A minibinder for an S9 family peptidase

Our target is an S9 family peptidase from a Saprospiraceae bacterium, or possibly a single domain of it. The site lies mostly on beta strands, where hydrophobic side chains sit among charged ones.

Here is the target: MHNEYPSPDGRFLLQTSNYEVRMSHWIEEPYLQDLSKDETVFDLVGSGWSLYRYHWGGGGQSLLLELRRYPGRDPSVIVLADLASGRVRTMTDEDELFERIKASGPPPDFLSREERELGRLRSLLHY

And here is our starting binder, 90 residues long: GKLKKYKESKVDVEETEDAIIITLDDGTTIILPKKDLDDVEVTSSPGDFNDPNDLVIYFITAKDKDGKIIEIDVVIVIEGKNLTIFIFIN

The two are predicted to dock like this:
């Protein structure tokens, strides 16, 4: 069972591989394909990371993901993928300025990750 | 310093001599100081604030006094009338 979420420009296809765990709770593990190159950009099937939210930007030039690992206490991970360059940025909900910044002042240093390329996303998420 | 205005509607990105200032239409202000930074460059993605389901991204690059590249991405998620802002820093 899976869901499909094409980018507005049709170049990319975000998909989830879905399975049910106890008490009708669904896990939706994402993977992303670049249809123009017939390539897998990332694949989190088998990782336990479930797609909670996604947003396409610029018609498909960017993709924002919110990932959660259920059940457990692992923080949510926000992933920004610049699909034109293949660049990936991440942060967790433990970061002080994670998602709803309403404060004045300089942003703090986020936890820098060595995984700045889309091909390294799985290792960043411990998969 | 040179003043740049990148948006005029619901979110305004303004580059001053001392800072990059992001102002939301509710008056919320995010200030990214430029102290000890060189070669500040601000570009944006082709997102549209009038689209109820889009991302608008400001890519900010600079060099610190030691020549280290600093990268800041300001990501604005548009969900109907709601804005959520993420700031990614190198």

Every structure and every change in binding that follows is computed, and none is measured.

The binder initially presents three strands. On strand 6, L55 nestles among target H55, W56, G57, S62 and L64. On strand 7, E71 and D73 form salt bridges with target R87 and R89. On strand 8, F86 and F88 cover target L64, I78, L80 and M91. Each mutant is made from the running best, which to begin with is this design.

We start with L24I/I57R/E71K/D73E. Binder L24 has no lasting target contact, I57 grazes target S62 and L80, and E71 and D73 hold those two arginines. After these replacements, the binder is predicted to bind far more loosely. It has no reliable placement, so we cannot read new contacts. Lysine facing an arginine and a new charge beside a leucine are both plausible causes.

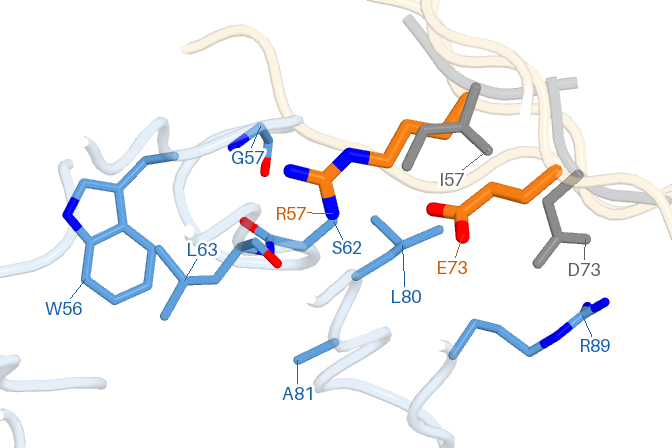
Binder D73E and I57R, overlaid on the earlier pose near target S62, L80 and R89, with old side chains gray, new ones orange and target residues blue. Each close-up shows one of several predicted models, with close polar atoms joined by dashes; the text goes by what most predictions agree on, which may be fewer bonds.

Next, L55Q changes only the leucine lying against target H55, W56, G57, S62 and L64. The model reports impaired binding, with no dependable pose. Glutamine's amide probably gains little in return for shedding water in this niche.

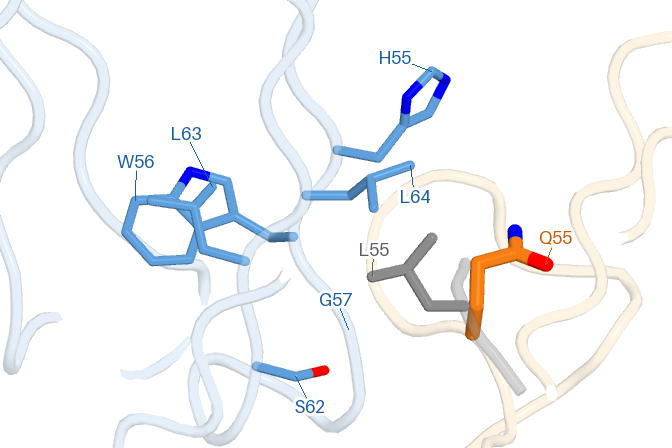
Binder L55Q, overlaid on the earlier pose near target H55, W56 and L64.

Next door, D54Y replaces an aspartate that hydrogen-bonds to the backbone of target G58, in a loop. This mutant is expected to bind less avidly than the running best. Its position is uncertain, but a long aromatic side chain presumably cannot reproduce that short polar link.

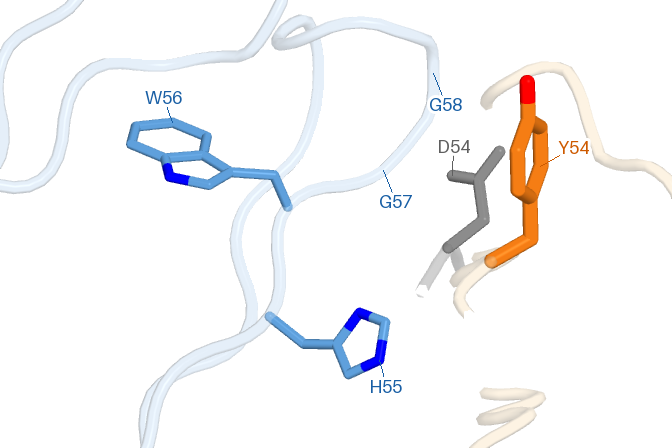
Binder D54Y beside target W56, G57 and G58.

On strand 7, V77N replaces a valine resting against target H55. Computed binding comes out much weaker, and no clear pose emerges. Asparagine is similar in size, so the likely trouble is polarity where the histidine ring had a nonpolar partner.

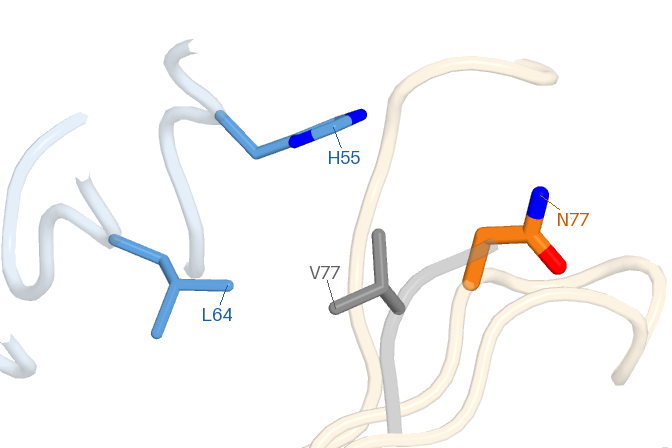
Binder V77N, overlaid on the earlier pose near target H55 and L64.

Now take E71D/I87L/F88L/N90D. Binder E71 pairs with target R87, F88 covers L80 and M91, N90 brushes R89, and I87 has no regular partner. The predicted grip is far looser, with the complex unresolved. A shorter acid and a lost ring could each cost reach, but we cannot separate the four replacements.

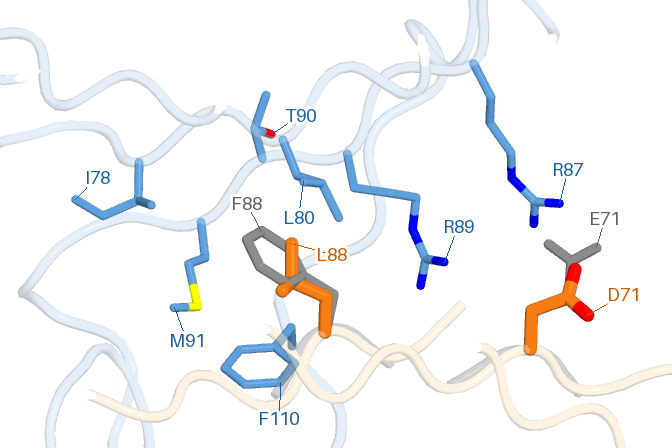
Binder F88L and E71D, overlaid on the earlier pose near target L80, R87 and M91.

L55K returns us to the leucine beside target W56 and L64. For this mutant, the prediction is much looser binding, without a trustworthy pose. Lysine fares worse than glutamine did, which fits the greater cost of burying a full charge.

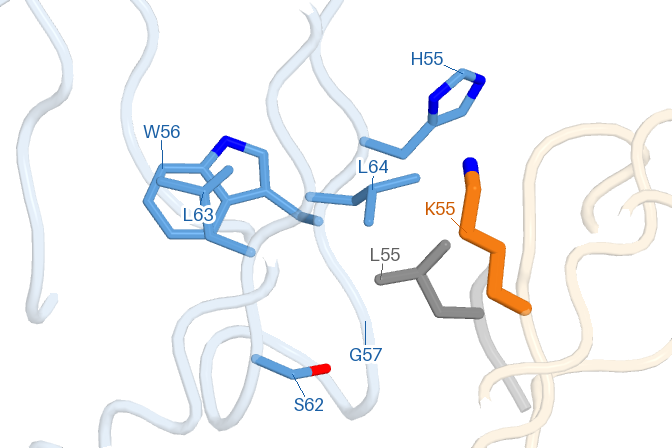
Binder L55K, overlaid on the earlier pose near target W56, S62 and L64.

In F59K/E71Q/E79N/F88S, the outgoing residues are F59, just reaching target D82; E71, paired with R87; E79, against H55; and F88, over L80 and M91. After these replacements, the binder is predicted to bind more loosely. It cannot be placed with confidence, though losing two rings and a salt bridge is a reasonable explanation.

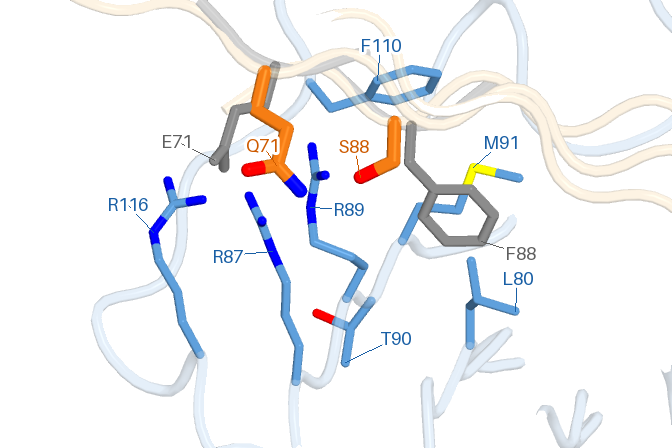
Binder F88S and E71Q, overlaid on the earlier pose near target L80, R87 and M91.

I31V/L55I/I85E/I87S changes three isoleucines with no sustained target contact, along with the leucine beside target W56 and L64. The model reports severely impaired binding and no settled pose. Isoleucine's branching may fit the niche badly, or the polar replacements may destabilize the binder's strand 8.

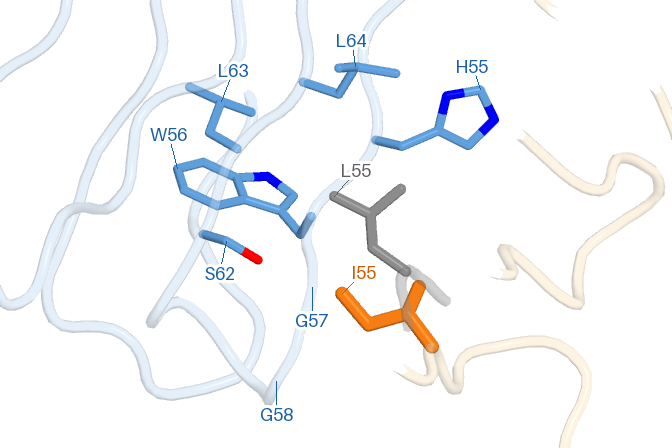
Binder L55I, overlaid on the earlier pose near target H55, W56 and L64.

Still on the starting design, F88Y adds a hydroxyl to the ring covering target L80 and M91. This mutant is expected to bind far more avidly, and it becomes the running best. Y88 lies against target M91 and T92, while binder K2 gains a salt bridge to target D95. Tyrosine may suit the more polar edge of this patch while preserving aromatic packing, although no hydrogen bond from its hydroxyl is evident.

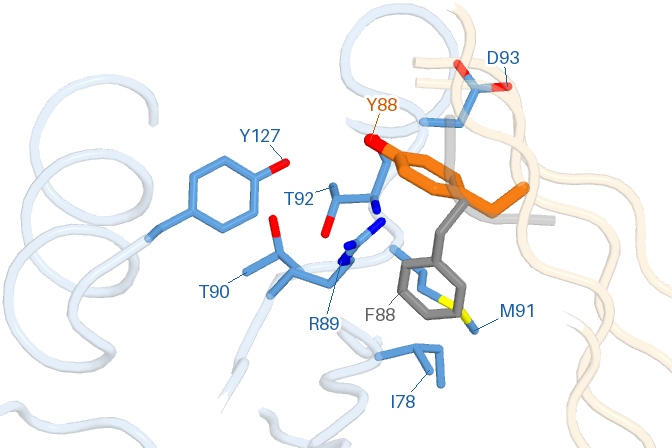
Binder F88Y beside target M91, T92 and D93.

E71Y replaces the strand 7 glutamate, which in this design pairs with target R89. Computed binding comes out much weaker than for the running best, and the pose is uncertain. The likely loss is the negative charge that complemented the target's arginines.

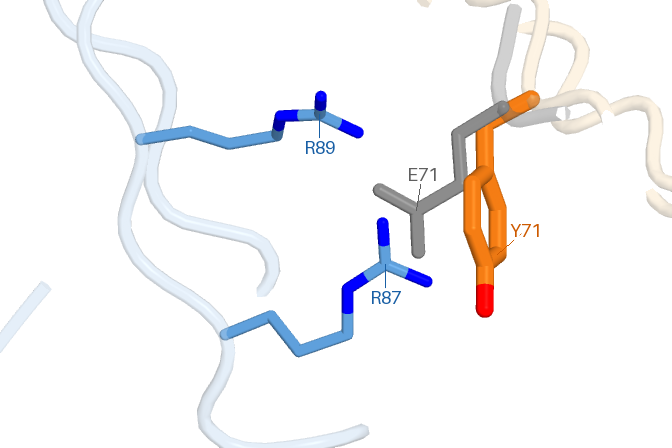
Binder E71Y beside target R87 and R89.

Consider L55N/E71K/V75P/E79D. Binder L55 fills its niche, E71 pairs with target R89, V75 meets L80 and M91, and E79 skims H55. The modelled grip is far looser, with no reliable contacts to inspect. Suspects include a polar group in the niche, a reversed charge, and proline, which lacks the backbone hydrogen used in strand pairing.

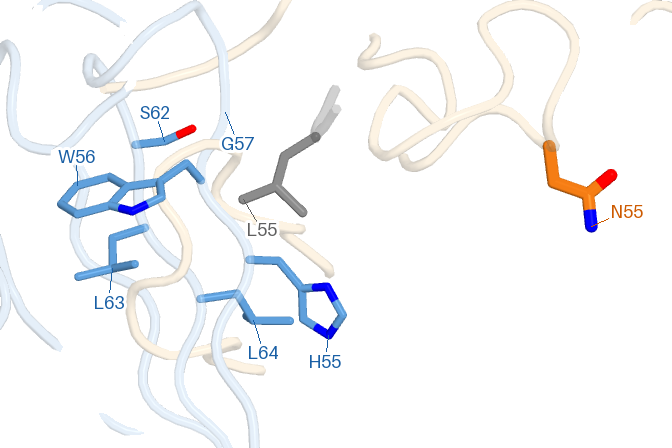
Binder L55N, overlaid on the earlier pose near target W56, L63 and L64.

Y88K exchanges the ring against target M91 and T92 for a lysine. Here the prediction is much looser binding, and the binder finds no definite position. A flexible, charged chain probably cannot give methionine the broad surface that a ring offers.

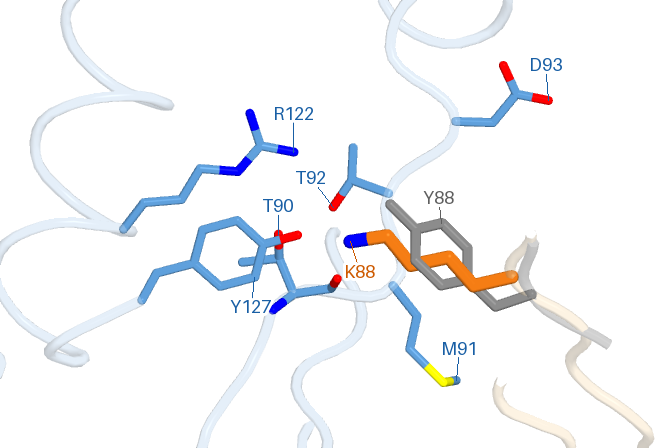
Binder Y88K, overlaid on the earlier pose near target M91 and T92.

Over on strand 1, L3H replaces a leucine that touches target M91 and makes a backbone hydrogen bond to D93. After this replacement, the binder is predicted to bind far more loosely. There is no firm pose, but the leucine's nonpolar packing may be what holds this end of the chain against the target.

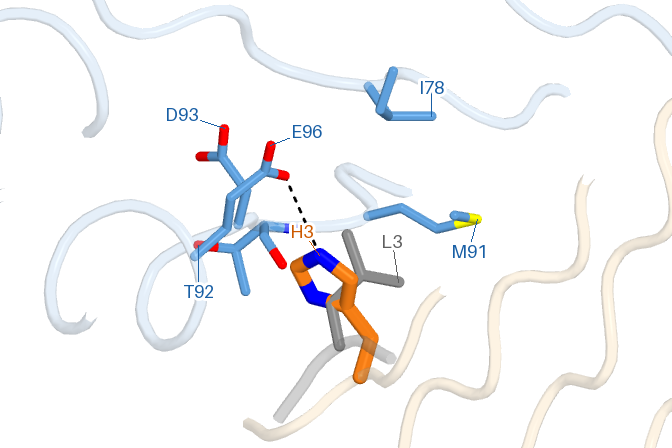
Binder L3H beside target M91, T92 and D93.

On strand 6, F59Y alters a ring that now rests against target D82. The model reports improved binding, so F59Y joins F88Y in the running best. Y59 only grazes target L80 and D82. Binder L3 gains packing against target D93, while Y88 loses T92 and the bridge from K2 to D95 disappears. A hydroxyl may be more comfortable near aspartate, but these contacts do not clearly explain the gain.

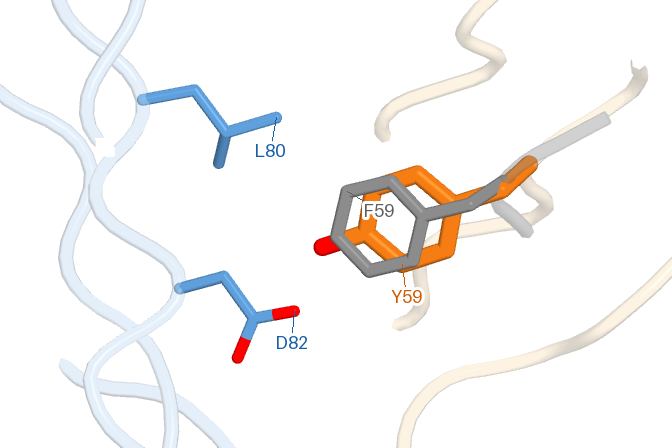
Binder F59Y beside target L80 and D82.

F86Y makes the same exchange on strand 8, over target L64 and I78. This mutant is expected to bind about as avidly as the running best, and it is not kept. Y86 touches the same residues, and binder K2 regains its bridge to target D95. The hydroxyl seems tolerated without finding a partner.

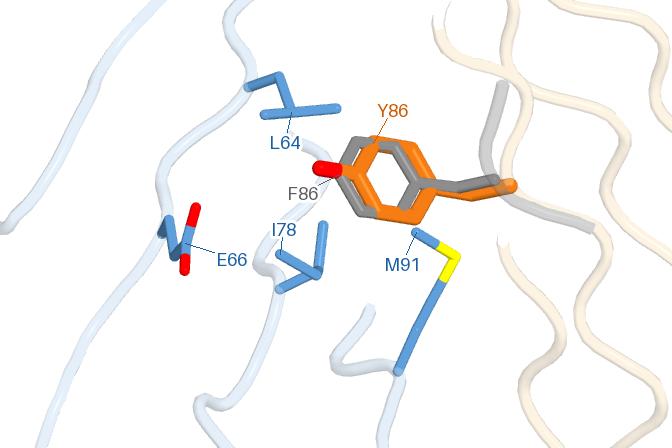
Binder F86Y beside target L64, E66 and I78.

Next comes S44K/D73T/V77I/F86Y. Binder S44 has no persistent target contact, D73 pairs with target R89, V77 meets H55, and F86 covers L64 and I78. Computed binding comes out stronger, and all four replacements are carried forward. K44 still has no partner, T73 trades the salt bridge for packing against target M91, and I77 stays on H55. Y86 keeps I78 and hydrogen-bonds to target E66, while Y59 settles onto L80. Fuller packing and the new hydrogen bond may both help, but the credit is shared, since F86Y alone made no clear difference.

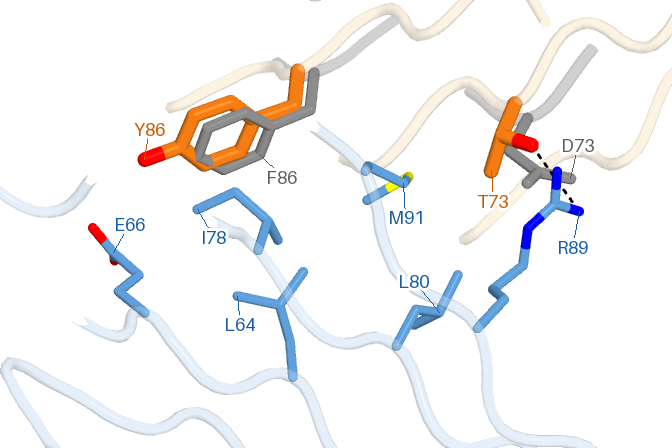
Binder F86Y and D73T beside target E66, I78, R89 and M91.

E71K reverses the charge of the glutamate, now paired with target R87 again. The predicted grip is looser than before. K71 makes no stable target contact, as we might expect of a positive side chain facing arginines.

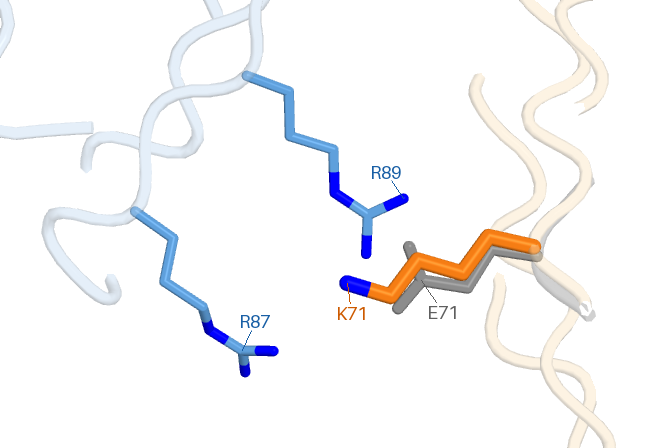
Binder E71K beside target R87 and R89.

Now take G1Q/L3R/L55F/Y86L. Binder G1 hydrogen-bonds through its backbone to target E94, L3 lies along M91, T92 and D93, L55 occupies its niche, and Y86 engages E66 and I78. The prediction for this mutant is much looser binding, with no convincing pose. Phenylalanine may crowd the niche, arginine may spoil the packing on M91, and leucine cannot hydrogen-bond to E66, but their separate effects are unknown.

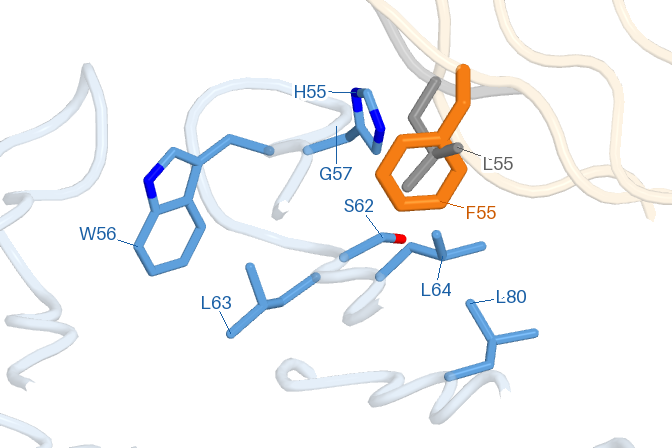
Binder L55F, overlaid on the earlier pose near target W56, L64 and L80.

The best design overall therefore carries S44K/F59Y/D73T/V77I/F86Y/F88Y. It is predicted to bind far better than the start, with a confidently modelled interface.

Here is its sequence: GKLKKYKESKVDVEETEDAIIITLDDGTTIILPKKDLDDVEVTKSPGDFNDPNDLVIYYITAKDKDGKIIEITVVIIIEGKNLTIYIYIN

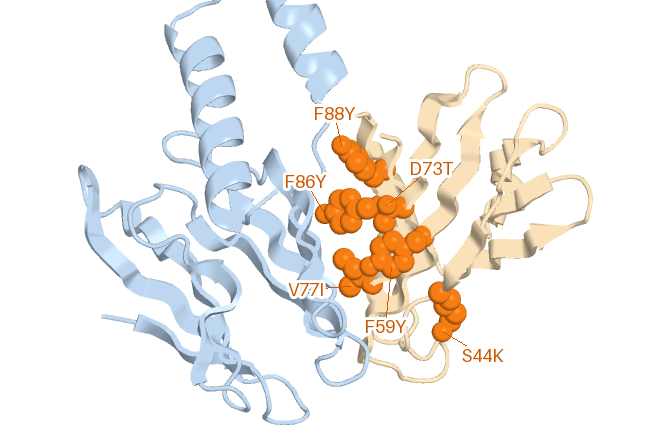
The whole final complex, with the target pale blue, the binder pale orange and side chains that differ from the start as orange spheres.

So what does this target want? The predictions favor a nonpolar strand face with well-placed polar partners around it. On the binder, that means leucine at 55 beside target W56 and L64, leucine at 3 against M91, and valine or isoleucine at 77 against H55. They favor tyrosine at 88 over target M91, the largest gain from one replacement, and at 59 near L80. Tyrosine at 86 and threonine at 73 are favored only as part of a group.

Among the polar contacts, the predictions favor aspartate at binder position 54 for the target's G58 backbone, and glutamate at 71 for R87 or R89. They argue against giving up either acid, putting polar or charged side chains at 3, 55 or 77, or removing the aromatic ring at 88.